# Matching a Nanobody to the Surface of a Bacterial LUD Domain

A surface that mixes hydrophobic and charged side chains poses a chemical problem: a binder must cover the nonpolar groups without stripping water from charges that it leaves unpaired. The site considered here, on a bacterial LUD domain-containing protein, has valine, leucine and isoleucine on its strands, with acidic and basic residues in the adjoining loops.

Target sequence: MVDQYQKNLTPEQNIEIRRQELLVDLFFTGANAVTEDGQLVNLDGTGNRVAALTFGPKNVIVLVGRNKVTPDLEAAMVRVKNFAAPANAIRLQKQTPCAKTAYCEECSGPGRICNTWTITEKSNPKGRIKVILINQDLGL

Starting nanobody: DVQLQASGGGSVQAGGSLRLSCVASQNIFSFPFMGWYRQVPGSQRERVALINSAETYYAGSVEGRFTISRDNAKNSIYLQMNNLKPEDSAVYYCRATNLDDYWGQGTQVTVSS

Computed backbone of the complex, before any changes:
């Protein structure tokens, strides 16, 4: 696993580290929501997480806390857009409207962190992506 | 590949009870999402009850009457069905998933008035 929080990295070095993560044997990540039927929903800003989930790493482990389970895709998208994304904008100290109001206002500015949606319904090849649901709240 | 074997179906009078079992061929800890679905000929398969490591979920039509449970030592899930109604008649399928779907062969439940 590559540590993207190493000190003294330039923006270009951080981007290169994220590109290199697409070629690893094992990638660990979270999800913004998971449905009761087991579908994964992510909304990503930079796109490196959803790229790795979609293609690249030989194996992906998705760690999901119980707080991210939703009844269906519609509920998942509402949760992500109206709770997880604003909360992450606040946590990351972004200058988006949602970082100030704590709810999504459908901004289009350069600080926007809700750029790429993915819905993952099946692993291809079989077994490449595995979800671990943890009976605790994890993340936002 | 994982194999799921569903059993426990049968014929019962309205108001009766049945307990369905679903046994997996490997450790069910690998499946964060498991559940029971049912299907009447000519209709789509519908969700009945779901279970994960955190919670259980029920269709509104069965809530309060059906209970899903999980026994990791026996690699099984169960559906206790109480106060059965004729509209509960269907083929019941168990499902286990971790982005890879596995379905049991189904077990018939028939409830007569």
């Amino acid at each position: 696993m590559v540590d993207q929080y190493q000190k003294n990295l330039t923006p270009e070095q951080n981007i290169e580290i994220r590109r290199q993560e697409l070629l690893v044997d094992l990638f660990f990540t979270g999800a913004n929501a998971v449905t009761e039927d087991g579908q994964l929903v992510n909304l990503d800003g930079t796109g490196n997480r959803v790229a790795a989930l979609t293609f690249g790493p030989k194996n992906v482990i998705v760690l999901v806390g119980r707080n991210k389970v939703t009844p269906d895709l519609e509920a998942a998208m509402v949760r992500v857009k109206n709770f997880a994304a604003p909360a992450n904008a606040i946590r990351l100290q972004k200058q988006t409207p949602c970082a100030k109001t704590a709810y999504c206002e459908e901004c289009s500015g350069p600080g926007r962190i809700c750029n790429t949606w993915t819905i993952t319904e099946k692993s291809n090849p079989k077994g490449r992506i595995k979800v671990i649901l943890i009976n605790q709240d994890l993340g936002l | 590949d994982v194999q799921l074997q569903a059993s426990g179906g049968g014929s019962v009078q309205a108001g009766g009870s049945l307990r369905l079992s679903c046994v997996a061929s490997q450790n069910i800890f690998s499946f964060p999402f498991m559940g029971w679905y049912r299907q009447v000929p000519g209709s789509q398969r519908e969700r009945v009850a779901l279970i994960n490591s955190a919670e259980t979920y029920y269709a509104g039509s069965v809530e309060g009457r059906f209970t899903i449970s999980r026994d990791n030592a026996k690699n099984s899930i169960y559906l206790q069905m109480n106060n059965l109604k004729p509209e509960d008649s269907a083929v019941y399928y168990c499902r286990a998933t971790n982005l890879d779907d596995y379905w049991g062969q189904g077990t018939q439940v028939t409830v007569s008035s």

All structures and effects on binding described here are computed, and are best read as plausible estimates rather than measurements. Residues are numbered sequentially along each chain, without an antibody numbering scheme. Each mutant is built on, and compared with, the best design so far, called the incumbent.

## 1. Y57→K, R95→Q and D101→E

This mutant comes out far behind the starting design in the prediction. Originally, Y57 rests against target E36, while R95 and D101 form salt bridges with target D37 and K122, respectively. The mutant cannot be placed reliably on the target. Losing an aromatic ring and a charge partner for D37 may contribute.

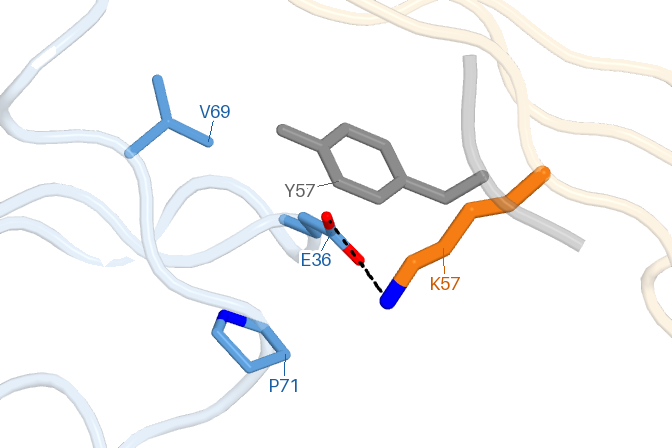
Y57→K beside target E36, V69 and P71, with the old side chain gray, the new one orange and target residues blue. Here and below, any dashes link polar atoms that lie close in one sampled model; the text goes by what most predictions agree on, which may be fewer bonds.

## 2. S53→R, Y57→E and D101→W

These mutations bring a large predicted loss. In the incumbent, S53 hydrogen-bonds to target L133 and N135. No dependable complex emerges for the mutant, but E57 would bring a like charge toward target E36, and W101 cannot keep the salt bridge to target K122.

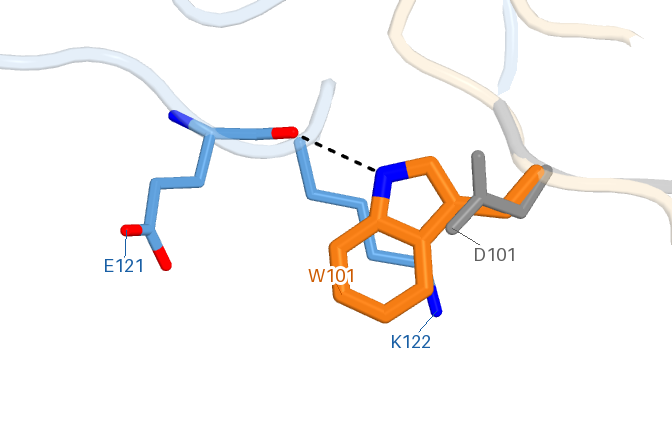
D101→W near target E121 and K122.

## 3. L50→I, A54→Y and D100→E

The mutant is a better predicted binder and becomes the incumbent. Where A54 touches target R66, Y54 lies along target L133, I134 and N135, hydrogen-bonding to the backbones of L133 and N135. I50 still meets target E36, and E100 keeps its contact with target K126 but lacks the hydrogen bond to the target G127 backbone. The ring's broader coverage is a plausible source of the gain, although no mutation is isolated.

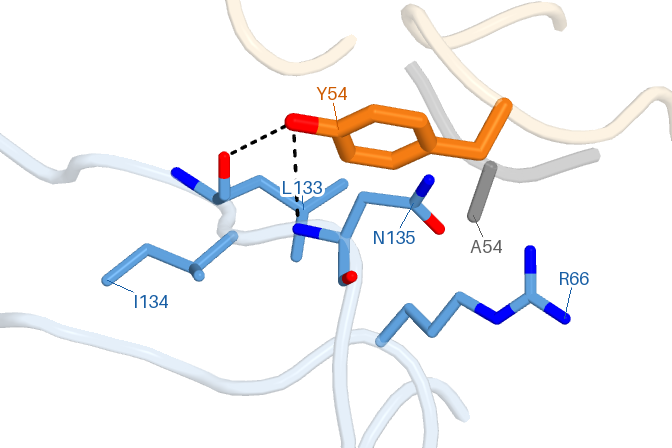
A54→Y with target R66, L133, I134 and N135.

## 4. P32→F, N98→D and D101→S

This combination is predicted to be severely damaging. Incumbent P32 and N98 both contact target V131, with N98 also hydrogen-bonding to its backbone, whereas D101 now has no steady partner. The mutant's placement is uncertain, but a bulky ring or a new charge beside that valine may fit poorly.

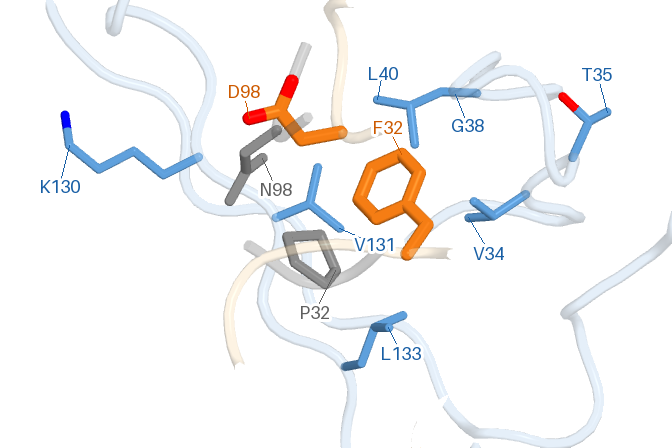
P32→F and N98→D near target V34, K130, V131 and L133.

## 5. P32→I and Y54→F

The pair yields a predicted gain and is carried forward. Like the proline, I32 contacts target V131. F54 gives up the tyrosine's hydrogen bonds but still covers target L133 to N135 and also reaches R66, suggesting that the hydroxyl is dispensable. Elsewhere, binder R47 gains contact with target E36, while R95 loses its salt bridge to target D37. Either mutation could account for the improvement.

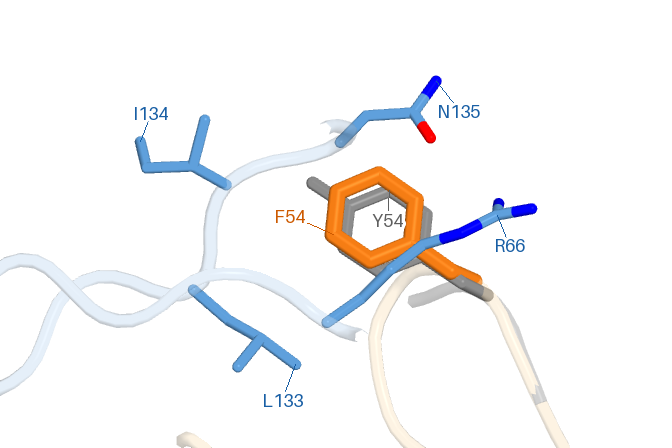
Y54→F against target R66, L133, I134 and N135.

## 6. I50→T, N52→Y and L99→V

The result is a much poorer predicted binder, with no well-defined bound arrangement. In the incumbent, I50 contacts target E36, N52 contacts target L133, and L99 nestles among target L40, T120, K122, I129 and V131. Valine may be too short for that space, though tyrosine could also crowd L133.

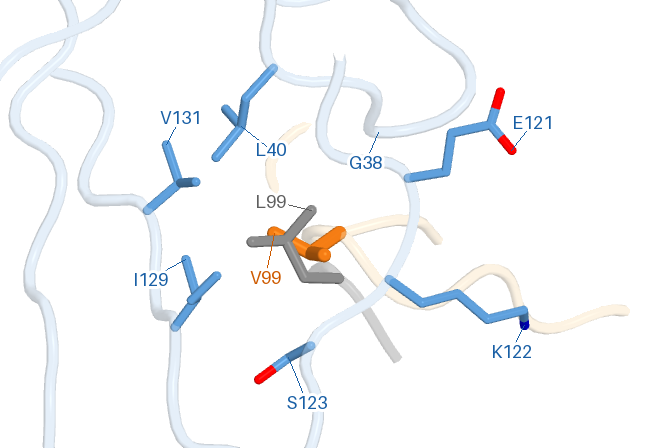
L99→V among target L40, K122, I129 and V131.

## 7. F54→L and T97→S

A large predicted loss follows, and the mutant's contacts cannot be assigned. Incumbent T97 only grazes target D37, whereas F54 spreads across target R66 and L133 to N135. Suspicion therefore falls on the leucine, which is hydrophobic but lacks a flat aromatic face.

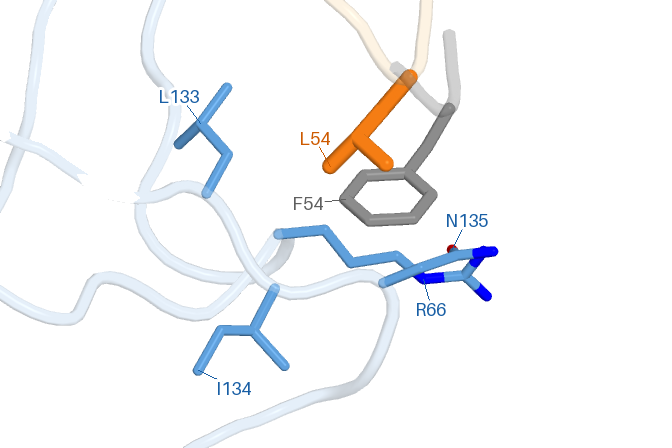
F54→L beside target R66, L133, I134 and N135.

## 8. F33→V, F54→W and E100→A

This mutant falls far behind in the prediction and finds no reliable orientation. Valine removes the ring that covers target E36, G38 and V69, and alanine removes the carboxylate near target K126. Tryptophan may be too large for position 54, but its effect cannot be separated from these truncations.

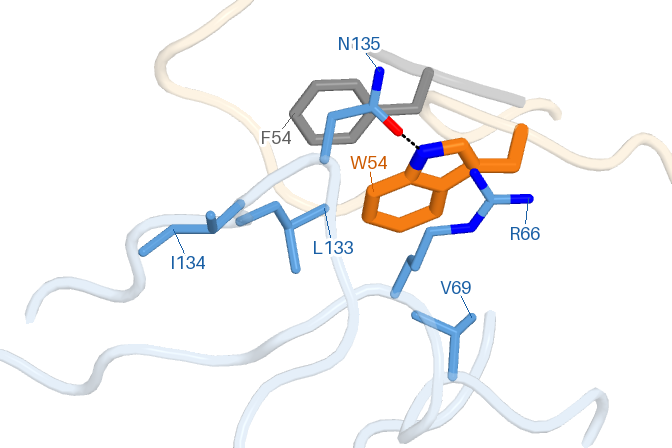
F54→W with target R66, V69 and L133 to N135.

## 9. R95→S and E100→R

Together these mutations are predicted to be highly damaging. Incumbent R95 and E100 hydrogen-bond to the target backbone at D37 and G127, respectively. The mutant gives no trustworthy complex, perhaps because serine cannot reach as far and R100 would be repelled by target K126.

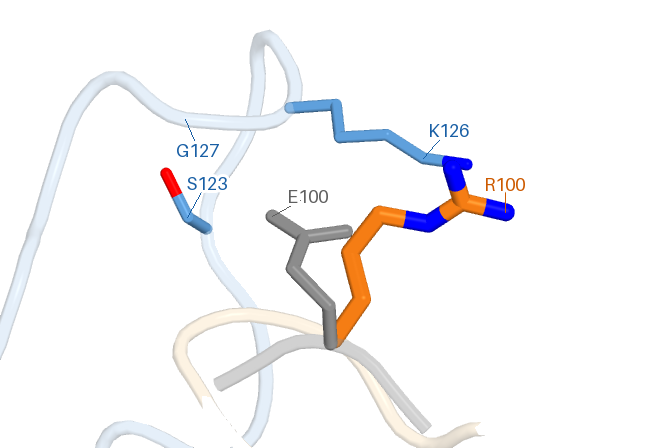
E100→R, laid onto the incumbent's pose, near target S123, K126 and G127.

## 10. N52→W and D101→Y

The two aromatic replacements make a far poorer predicted binder. Incumbent N52 sits against target L133, while D101 only brushes target K122. The new contacts are unresolved, but mutant 6 also puts a ring at position 52, hinting that space there is limited.

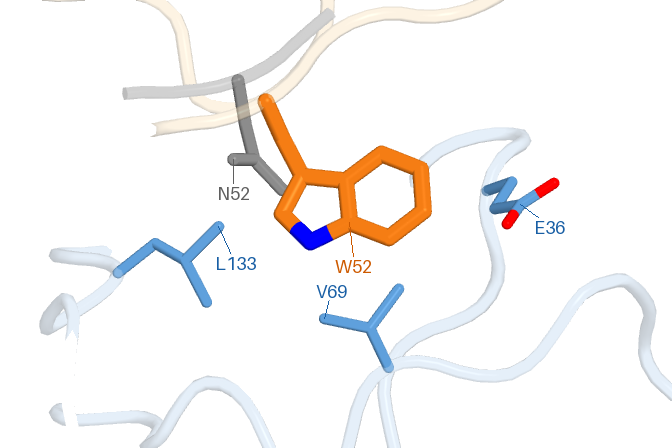
N52→W near target E36, V69 and L133.

## 11. I32→P, Y57→F and R95→N

The predicted loss is large, and no clear binding mode remains. Proline already appears beside target V131 in earlier incumbents, so it seems an insufficient explanation. F57 removes the hydroxyl from the ring lying against target E36 and V69, and N95 may be too short to reach the target D37 backbone.

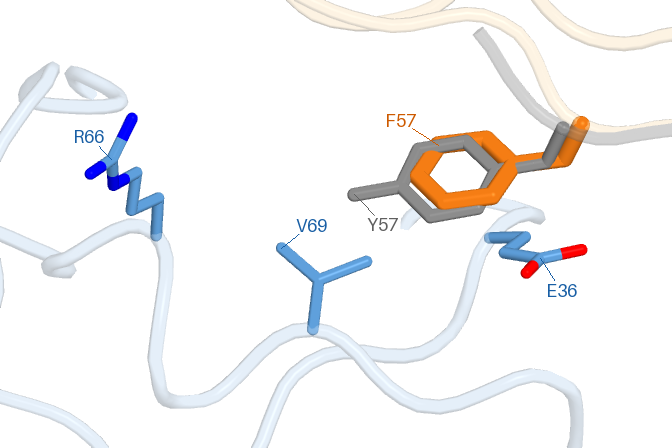
Y57→F beside target E36, R66 and V69.

## 12. I50→V, E55→D and R95→K

This mutant comes out ahead in the prediction and replaces the incumbent. Whereas E55 scarcely reaches target R66, D55 forms a salt bridge with it. K95 preserves the hydrogen bond to the target D37 backbone, and V50 largely withdraws from target E36. Binder E100 also gains a salt bridge to target K122. Better charge pairing may explain the gain, which belongs to the three mutations jointly.

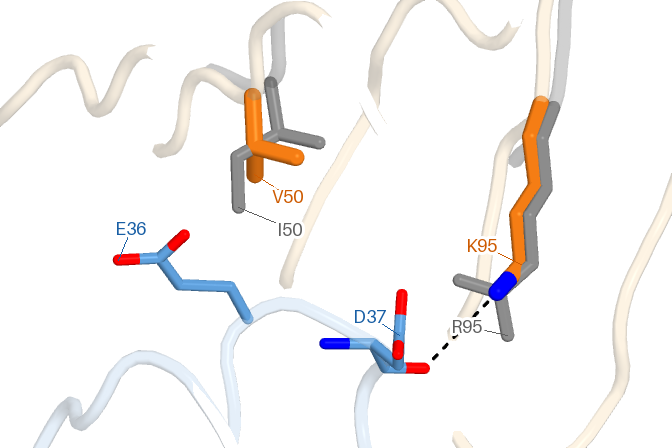
R95→K and I50→V with target E36 and D37.

## 13. F54→P, Y57→L and L99→E

These changes produce a heavy predicted loss and leave the complex undefined. The rings contacting target L133 to N135 and target E36 and V69 both disappear. Glutamate at position 99 would also put a charge among target L40, I129 and V131, where shedding its water is probably costly.

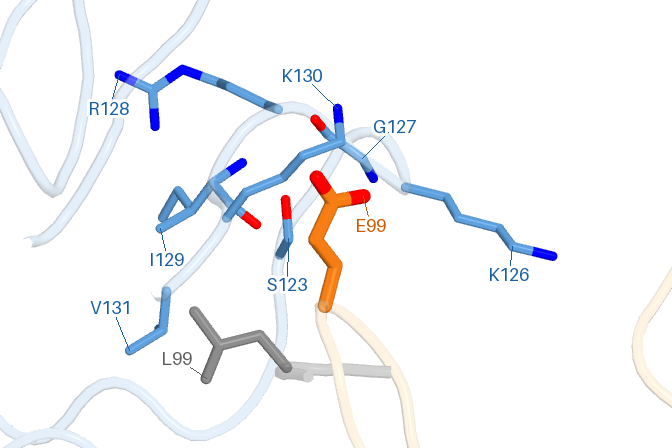
L99→E, laid onto the incumbent's pose, near target S123, K126, I129 and V131.

## 14. Y57→R, L99→I and Y102→R

The mutant ends up far behind in the prediction. R57 gains a salt bridge with target E36 but loses contact with V69. I99 still touches target L40 and K122, yet loses T120, I129, V131 and the backbone hydrogen bond to S123. R102 replaces a hydrogen bond to target K126 with a nearby like charge. Poorer fit and repulsion seem to outweigh the new ionic pairing.

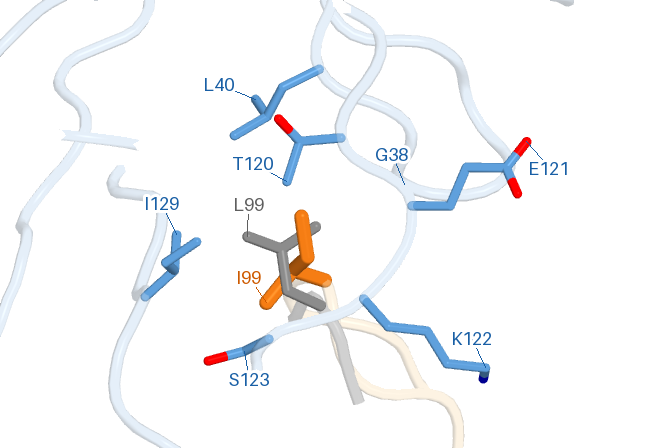
L99→I among target L40, T120, K122, S123 and I129.

## 15. I32→M, F33→H and T97→S

This set is predicted to be strongly damaging. M32 keeps target V131 and adds V34, G38 and L133. H33 hydrogen-bonds to the target T35 backbone but loses the phenylalanine's contacts with V34 and G38. S97 stays peripheral, and the salt bridge from binder E100 to target K122 disappears. A more polar ring may suit this patch poorly, though the contacts do not clearly explain so large a loss.

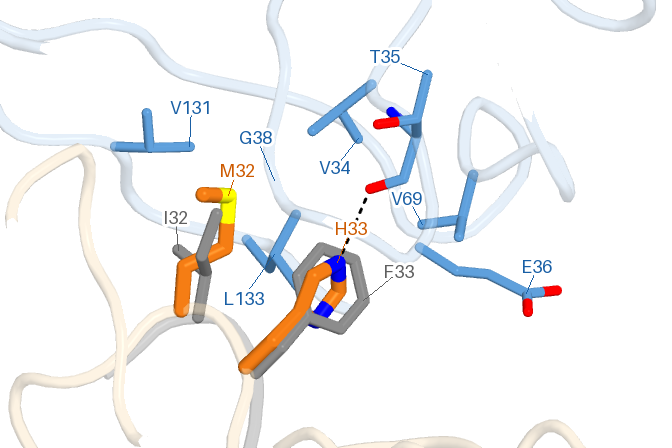
F33→H and I32→M near target V34, T35, G38, V69, V131 and L133.

## What the target asks of a binder

Mutant 12 is the best design overall, a far better predicted binder than the start, with a confidently modelled interface. It carries P32→I, L50→V, A54→F, E55→D, R95→K and D100→E.

Final nanobody: DVQLQASGGGSVQAGGSLRLSCVASQNIFSFIFMGWYRQVPGSQRERVAVINSFDTYYAGSVEGRFTISRDNAKNSIYLQMNNLKPEDSAVYYCKATNLEDYWGQGTQVTVSS

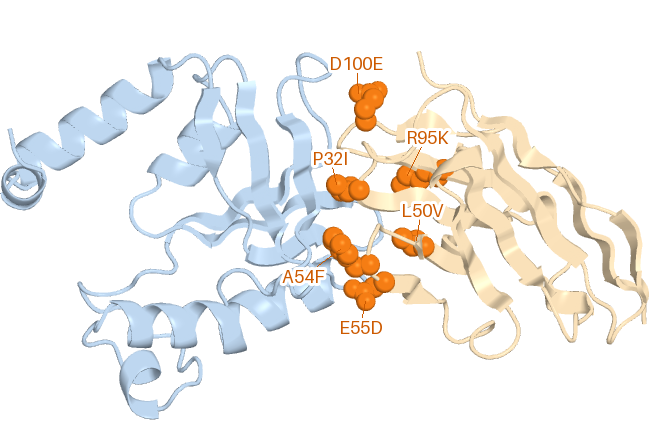
The final complex, with the target pale blue, the binder pale orange and side chains that differ from the start as orange spheres.

Because every mutant combines mutations, preferences at single positions remain inferences. The predictions favor a hydrophobic anchor from each binding loop: F33 in CDR1 over target V34, G38 and V69; F54 in CDR2 along target L133 to N135; and L99 in CDR3 among target L40, I129 and V131. Binder I32 and N98 add contact with V131, and Y57 covers target E36 and V69.

Around these anchors, the predictions favor complementary charges: binder R47 facing target E36 and D37, and acidic D55, E100 and D1 facing target R66, K122 and K126, respectively. A long basic side chain at position 95 reaches the target D37 backbone. They disfavor designs with bulky rings at 52, smaller or more polar residues at 33, or replacements for Y57 or L99, as well as those that lose the ring at 54 or bring positive charge close to target K126.